User: How does this 67-residue minibinder sit on its target, a DUF192 domain-containing protein from Burkholderiales?

Target: MRKIRAAYLAAVTASFAFISTLPAAAQESQPQLPTTPLNIGIHVIKAEVARSEDQREQGLMFRKRMGANEGMVFVFDTPAGICMWMKNTLIPLSVAFIDKKGAILNVEEMKAQTLDSHCAQGAASYALEMNKGWFKEKNIKPGTVIEGLPQ

Starting design: MTPEEREALRIYEEVLEYLGFRRVILIEQMRAVDRLIEAVEEGRSLEEVRAAAERVYELIRREAERQ

Here is the predicted structure of the unmutated complex.
């Protein structure tokens, strides 16, 4: 069997998630972005808006904490098939991928500092990240419409 | 670890470093990353590992050119 040991590759991948040789400025979280309230059922959340490519690329990287009803909404000008991963992301998150009508396509639970891919189940116009478990705890399911999404 | 295995891991590590600060990746690009991971885990030849890595670089370059 010509496999490199899966345990070794997993350990190397995890080490790369922790050990970065990138410049110090690239290893700091971005400043808090402008926020907007979003409504999901009866719940109101305070979402930072990541609109530019640089804001979306960094996301919540290196953030050490996020409030219980705080999150980040990623805005995609053109609906796209996208994936997210948790590289350099220190807190565990859940992501909802959202179509152009504001309806949730799918929700993914993401472990901190992992490189597993999490992909939208269709063309997404938004992605909303919350603390891990938030959507499940609030019983938010695919098809739920989010109000207040940035245009 | 054999020299071939060490080189395969080095190629994989270079791709991860290149992807750097990307939280958001197009599905086609991520599938290419998954294929590279599989090639390394399964102990495929260095030619196959290098081809998989080059595919990742090609897809990233093509997206940058569209923008």
């Amino acid at each position: 069997m010509r496999k490199i040991r899966a345990a070794y590759l997993a350990a190397v991948t995890a080490s790369f998630a922790f050990i970065s040789t990138l410049p110090a400025a690239a290893q700091e979280s971005q400043p808090q972005l402008p926020t907007t309230p979003l409504n999901i059922g009866i719940h109101v959340i305070k979402a930072e808006v990541a609109r530019s490519e640089d804001q979306r690329e960094q996301g919540l990287m290196f953030r050490k904490r996020m409030g219980a009803n705080e999150g980040m909404v990623f805005v995609f000008d053109t609906p796209a098939g996208i994936c997210m991963w948790m590289k350099n992301t220190l807190i565990p998150l859940s992501v909802a991928f959202i179509d152009k009508k504001g309806a949730i396509l799918n929700v993914e639970e993401m472990k901190a500092q992992t490189l597993d891919s999490h992909c939208a189940q269709g063309a997404a116009s938004y992605a909303l990240e919350m603390n891990k478990g938030w959507f499940k705890e609030k019983n938010i399911k695919p098809g739920t419409v989010i109000e207040g999404l940035p245009q | 670890m054999t020299p071939e295995e060490r080189e395969a891991l080095r190629i994989y590590e270079e791709v991860l470093e290149y992807l750097g600060f990307r939280r958001v990746i197009l599905i086609e690009q991520m599938r290419a990353v998954d294929r590279l991971i599989e090639a390394v885990e399964e102990g495929r030849s260095l030619e196959e590992v290098r081809a998989a890595a080059e595919r990742v670089y090609e897809l990233i370059r093509r997206e940058a050119e569209r923008q």

Advisor: The structures and binding outcomes here are all computed predictions, not measurements. The binder has two helices joined by a loop and a short strand. In that connection, R23, V24 and I25 lie along the target's C83 to W85, held by backbone hydrogen bonds. The binder's L16, L19, I25 and M30 gather around target W85, and both helices also touch the target's N-terminal region. Each step mutates the incumbent, the best design so far, beginning with this one.

User: The binder's I25 pairs its backbone with target C83 and rests against target W85. Say whether I25T raises binding.

Advisor: It doesn't; it lowers predicted binding, and the start remains the incumbent. The variant cannot be placed reliably on the target. Threonine keeps isoleucine's branching but is smaller and polar, so it probably covers the tryptophan ring less well.

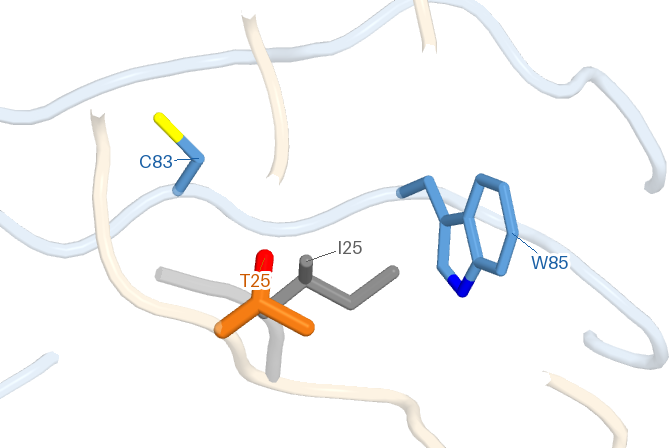
I25T beside target C83 and W85, with the old side chain gray, the new one orange and target residues blue. Dashes in these pictures mark polar contacts in a single prediction; the text goes by what most predictions agree on, which may be fewer bonds.

User: The binder's E41, in the second helix, lies against target L9. Is binding lower or higher after E41V?

Advisor: Neither; it is predicted to be essentially the same, so the mutation is not kept. Valine only grazes target R5, Y8 and V12, and the pose shifts. The first helix loses contacts while hydrogen bonds form to target K87 and S117, changes that may cancel.

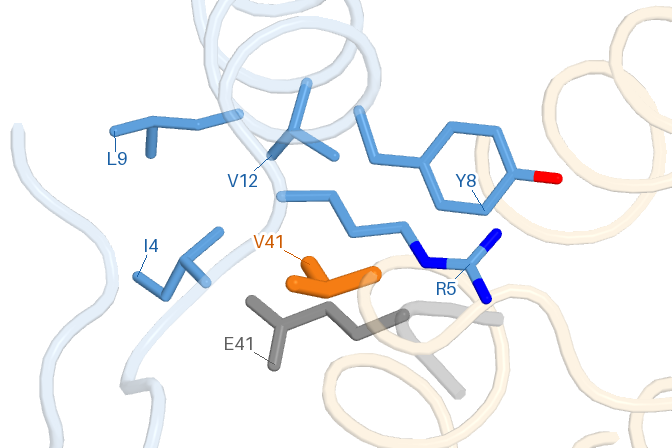
E41V with target R5, Y8, L9 and V12.

User: The binder's I37 just brushes target L9. Can you tell me whether I37L damages the interface?

Advisor: No, binding is expected to hold, and the incumbent stays. Leucine settles against target R5, and binder E41 forms a salt bridge with that arginine, but binder Y12 loses its hydrogen bond to target T13. The similar side chain seems merely to redistribute contacts.

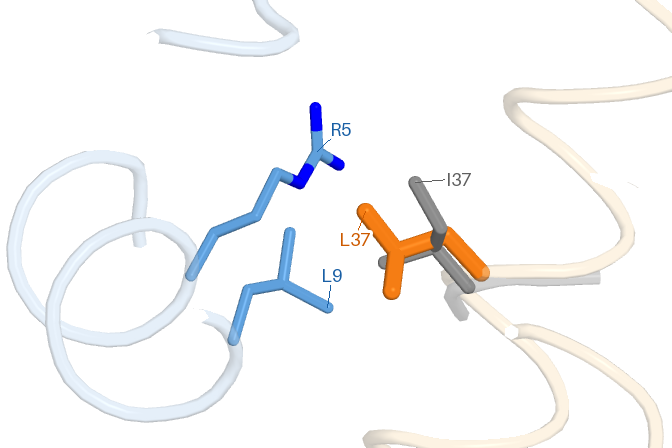
I37L with target R5 and L9.

User: On the binder's strand, V24 nestles among target R56, F74, F76, I82 and M84. Is V24K likely to be harmful?

Advisor: Yes, it is predicted to be harmful, so valine stays. No dependable pose emerges. The likely trouble is that lysine brings a long, charged side chain into a mostly hydrophobic pocket, with a positive arginine already beside it.

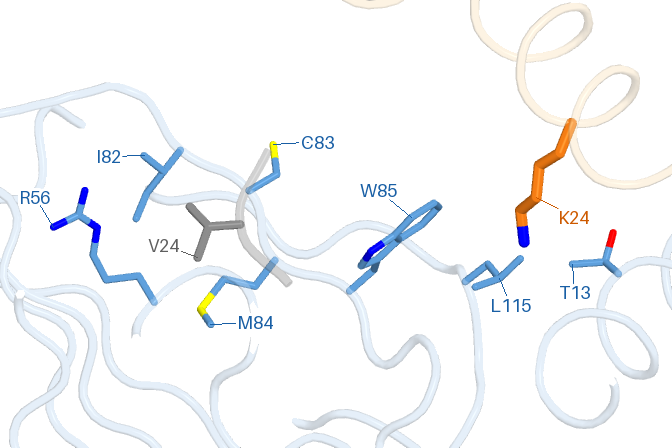
V24K laid onto the earlier design's pose, with target R56, I82, C83, M84 and W85.

User: The binder's I27 touches target G81 and I82 and shares a backbone hydrogen bond with that glycine. Is binding diminished in the I27M variant?

Advisor: No, predicted binding is undiminished, though without a gain the incumbent stands. Methionine keeps the backbone bond and lies against target G81, C83 and C119, while hydrogen bonds to target K87 and S117 appear elsewhere. The site apparently accepts more than one nonpolar shape.

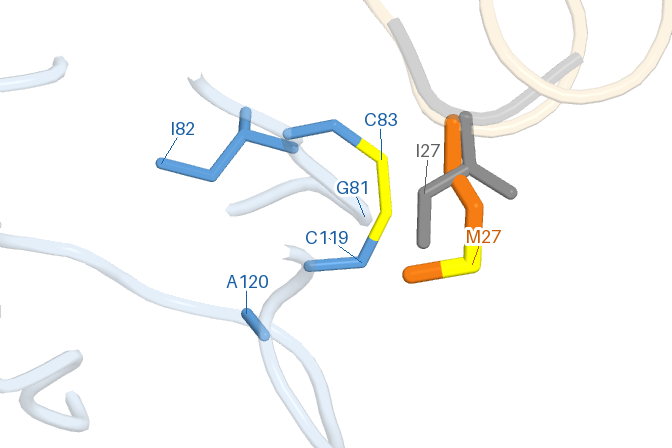
I27M with target G81, I82, C83 and C119.

User: In the binder's first helix, L16 contacts the target's F16 and W85. Say whether L16F raises binding.

Advisor: It doesn't; modelled binding is flat, and leucine stays. The new ring still meets target W85 and trades the target's F16 for its L115. One hydrophobic contact probably substitutes for another.

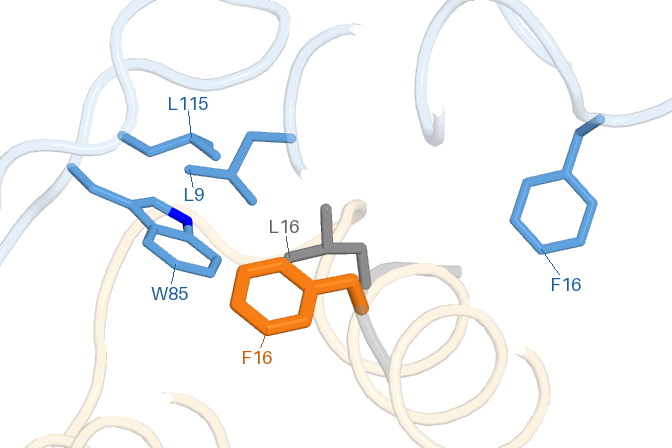
L16F with the target's F16, W85 and L115.

User: The binder's R23 pairs its backbone with target E57 and W85. It also leans on target M61, hydrogen-bonds to target T89 and the W85 backbone, and forms a salt bridge with target E129. Is binding lower or higher after R23V?

Advisor: Lower, by prediction, so arginine is retained. The variant's placement is too uncertain to describe. Valine has neither the reach, the charge nor the side-chain hydrogen-bond donors of arginine, so that polar network presumably collapses.

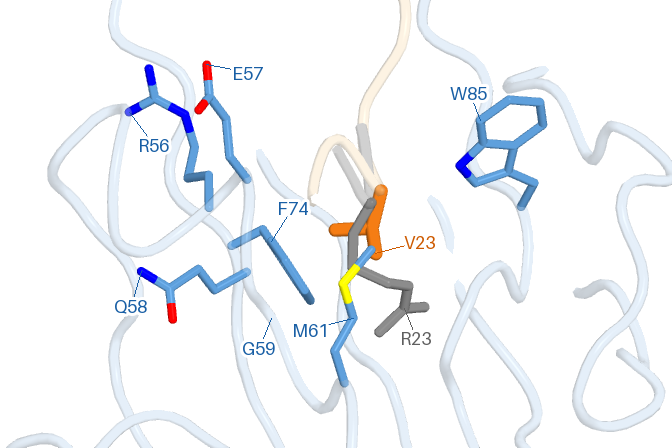
R23V with target E57, M61 and W85.

User: The binder's G43, in a loop, makes only glancing contact with target K3. Would G43F damage the interface?

Advisor: No, computed binding holds, and the incumbent is unchanged. Phenylalanine finds no consistent partner on the target, which probably explains why the added hydrophobic surface brings nothing.

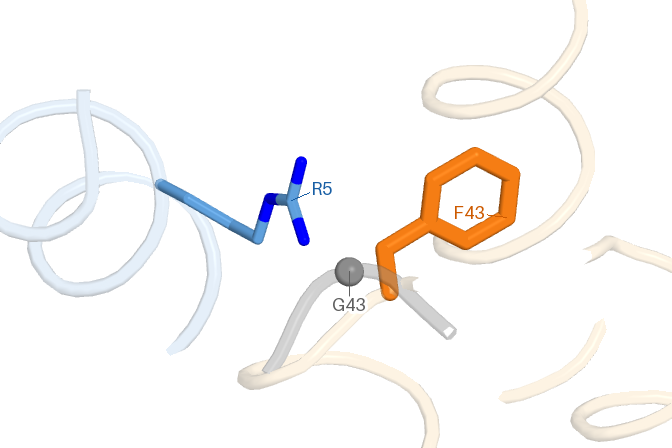
G43F with target R5, the old binder laid onto the new pose.

User: The binder's own L9 rests on target Y8. Is L9I likely to be harmful?

Advisor: No, it is predicted to be neutral, and it is not carried forward. Isoleucine keeps the contact with target Y8 and adds target V12. With size and hydrophobicity preserved, the difference seems too small to matter.

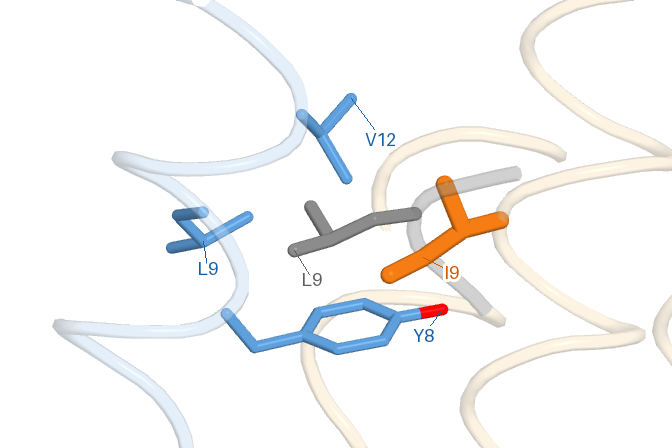
L9I with the target's Y8, L9 and V12.

User: Binder I27 still has its backbone bond to target G81 and its contact with target I82. Is binding diminished in the I27P variant?

Advisor: No, it is undiminished in the prediction, and isoleucine stays. Proline sits against target G81 and C83, but it has no amide hydrogen, and the backbone bond disappears. Contacts with the target's N-terminal region also rearrange. Either that bond is dispensable or the rearrangement offsets its loss.

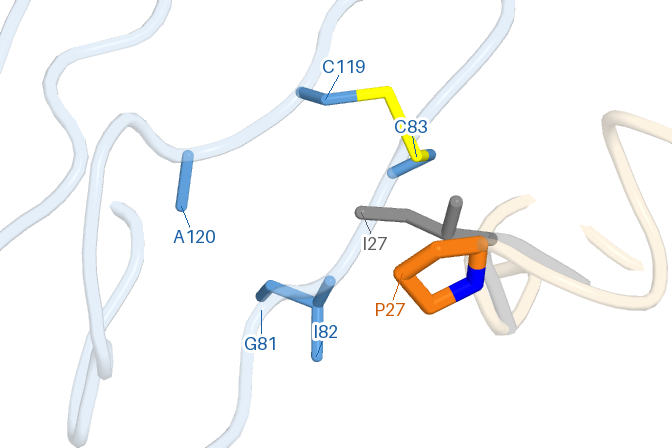
I27P with target G81, I82 and C83.

User: In the binder's loop, F21 lies against target L22 and Q27. Say whether F21G raises binding.

Advisor: It doesn't; predicted binding is flat, so the incumbent stands. Glycine scarcely reaches target E57 and M61, and binder M1 and Y12 lose contacts too. Since the whole ring can go, it probably contributes little in this design.

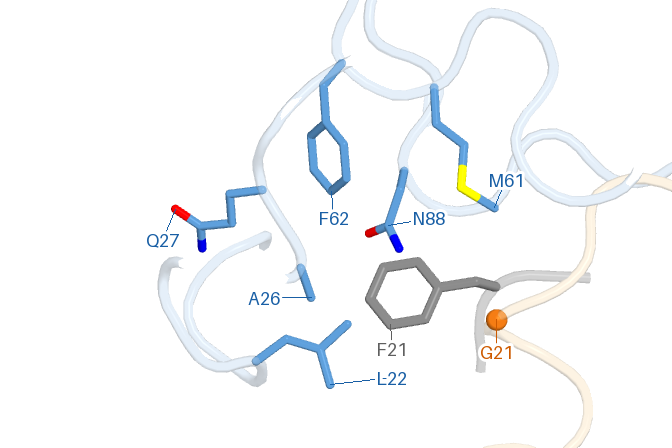
F21G with target L22, Q27, M61 and F62.

User: Back at binder E41, which touches target L9, is binding lower or higher after E41L?

Advisor: Neither; it is computed to be about the same, and glutamate stays. Leucine contacts target R5 and L9, and its backbone hydrogen-bonds to that arginine. Binder M1, Y12 and E13 give up contacts, perhaps balancing the gain.

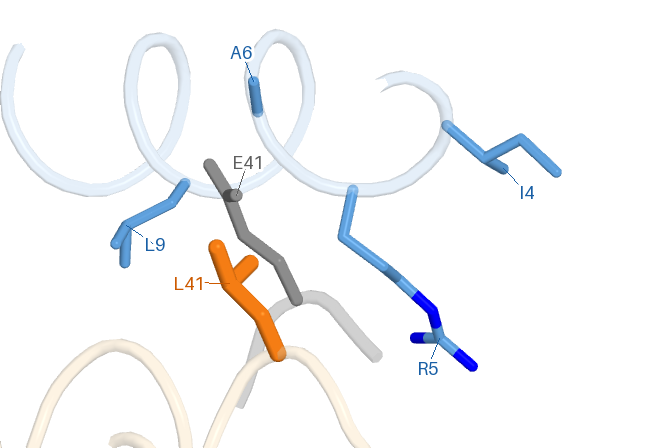
E41L with target I4, R5 and L9.

User: The binder's Y12 leans on target L9 and hydrogen-bonds to target T13. Can you tell me whether Y12L damages the interface?

Advisor: No, it is predicted to benefit binding greatly, and the Y12L variant becomes the incumbent. Leucine now meets target I4. Binder L16 gains contact with target Y8, the backbones of binder L16 and G20 bond to target K87, and binder E41 leaves target L9. The smaller, nonpolar side chain may let the target's N-terminal segment settle more favorably against the helices. The tyrosine's hydrogen bond was probably worth little, since several neutral steps also lose it.

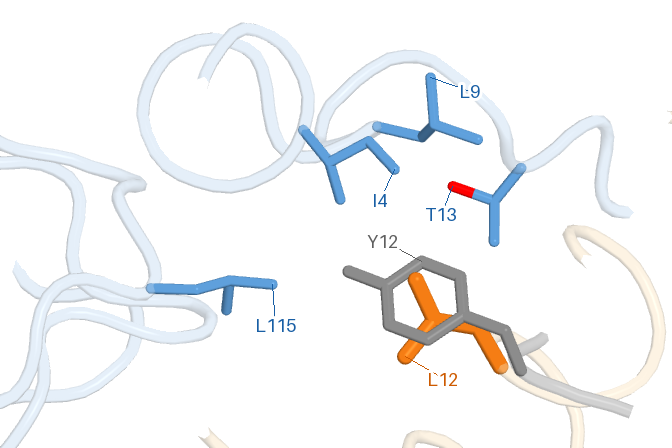
Y12L with target I4, L9 and T13.

User: In this incumbent, binder E41 touches target M1, R2 and I4 and hydrogen-bonds to the backbone of that isoleucine. Is E41M likely to be harmful?

Advisor: Yes, harm is predicted, and the incumbent keeps Y12L alone. Methionine lies against target L9 instead. Binder L12 loses target I4, binder L16 loses target Y8, and binder D34 loses a salt bridge with target R5. Nonpolar replacements are tolerated here in the starting design, but glutamate now seems to secure the target's N-terminus through a hydrogen bond that methionine cannot replace.

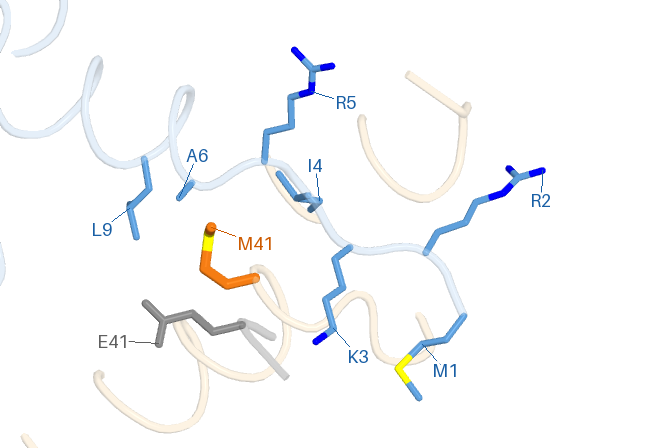
E41M with target M1, R2, I4 and L9.

User: Binder I25 still pairs with the backbone of target C83 and touches target W85. Is binding diminished in the I25F variant?

Advisor: No, predicted binding is enhanced, making Y12L/I25F the incumbent. Phenylalanine keeps both interactions. Elsewhere, binder R22 gains a salt bridge with target E57 and binder M30 reaches target M84, while some other contacts drop away. A broader aromatic face probably covers the tryptophan better, which also fits the poor result with small, polar threonine.

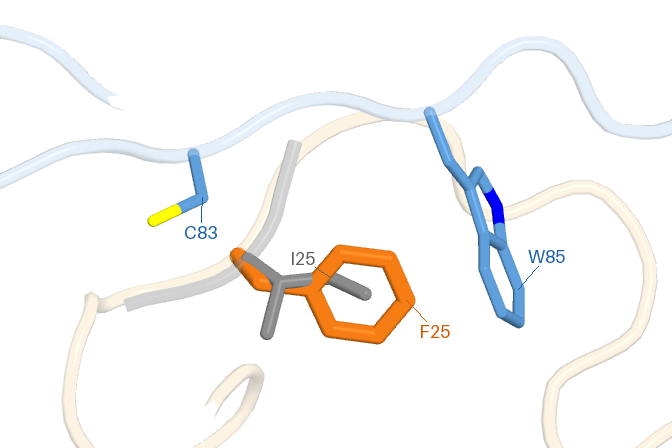
I25F with target C83 and W85.

User: Binder L16 now rests on target W85 and L115, with its backbone bonded to target K87. Say whether L16D raises binding.

Advisor: It doesn't; it lowers modelled binding, so leucine stays. Aspartate keeps the backbone bond and adds a salt bridge with target K87 and a hydrogen bond to target Y8. However, it leaves target W85 and L115, and binder L12 loses target I4. The new polar bonds apparently cannot repay the lost hydrophobic packing, which phenylalanine preserves in the earlier step.

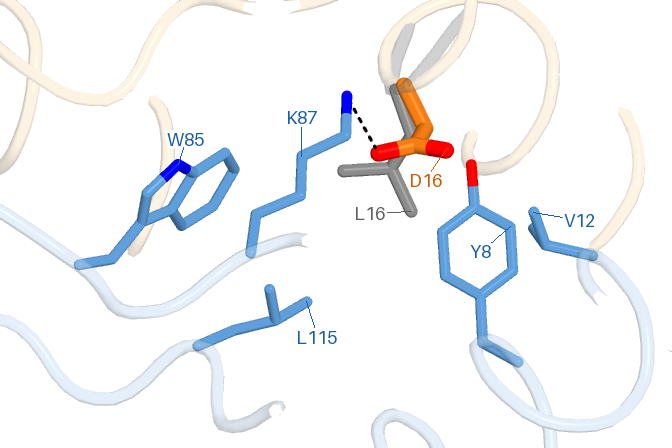
L16D with target Y8, W85, K87 and L115.

User: Binder E41 now touches target K3 and I4 and hydrogen-bonds to the backbone of target I4 and R5. Is binding lower or higher after E41W?

Advisor: Lower, according to the prediction, and the incumbent stands. Tryptophan lies against target Y8 without those hydrogen bonds, and binder E5, L12 and D34 lose interactions with target M1, I4 and R5, respectively. As with methionine, the likely cost is losing a carboxylate that can accept hydrogen bonds from the target's backbone.

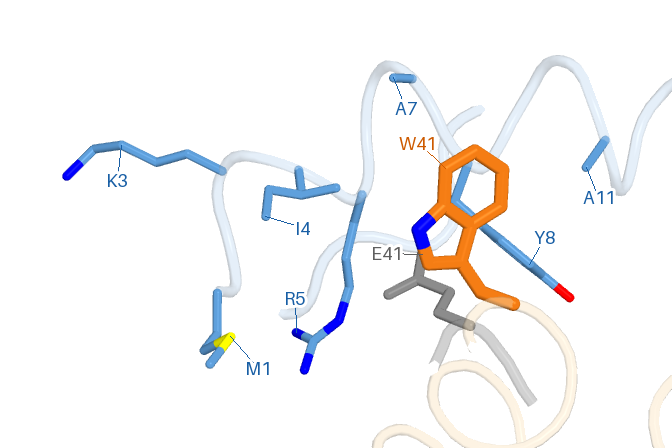
E41W with target K3, I4, R5 and Y8.

User: The binder's E38 has no lasting contact with the target. Would E38D damage the interface?

Advisor: No, binding is expected to hold, and the mutation is not adopted. Aspartate forms a salt bridge with target R5, as does binder E41. The contacts do not explain why these additions bring no predicted gain.

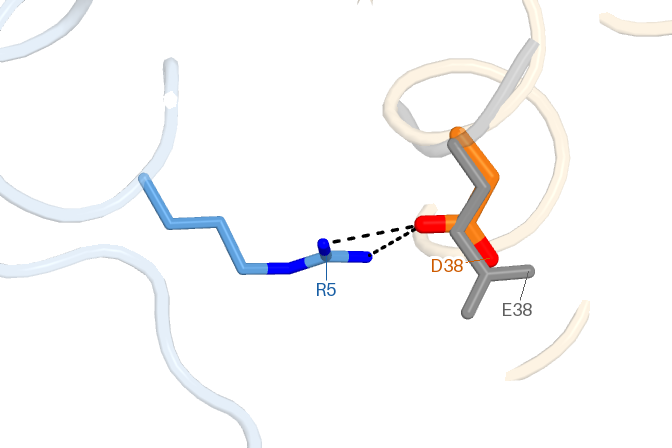
E38D with target R5.

User: Which design comes out best overall?

Advisor: The Y12L/I25F variant, which is predicted to bind far better than the start and has a confidently modelled interface.

Its sequence: MTPEEREALRILEEVLEYLGFRRVFLIEQMRAVDRLIEAVEEGRSLEEVRAAAERVYELIRREAERQ

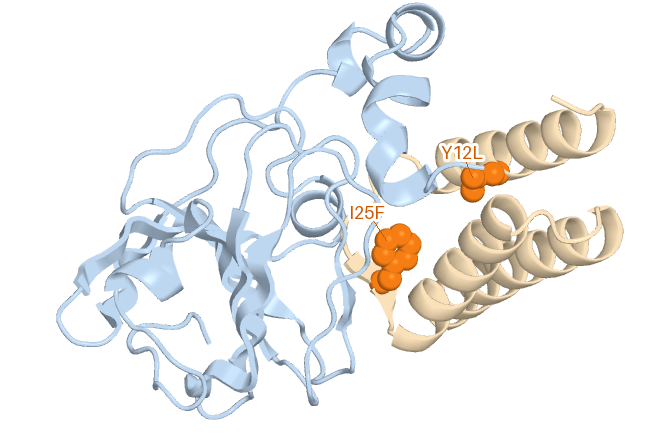
The whole final complex, with the target pale blue, the binder pale orange and the side chains changed by Y12L/I25F as orange spheres.

User: What does this target want from a binder?

Advisor: The predictions favor a short binder segment that pairs its backbone with target C83 and W85. It should carry arginine at position 23 to reach target T89 and E129, a compact hydrophobic residue such as valine at 24 for the pocket of target F74, F76 and M84, and a large nonpolar one at 25 against target W85, where phenylalanine does best of those tried. Binder position 16 should also offer that tryptophan a hydrophobic side chain.

At the target's N-terminus, the predictions favor leucine over tyrosine at binder position 12, next to target I4. Once that leucine is present, they also favor glutamate at binder position 41, bonded to the target's backbone, so a position that looks tolerant in one design can matter in the next.

They disfavor lysine at binder position 24, aspartate at 16, threonine at 25, valine at 23, and bulky hydrophobic residues at 41 alongside Y12L. The mutations tried at binder positions 9, 21, 27, 37, 38 and 43 leave predicted binding about level, and an extra salt bridge alone is no sign of a better design.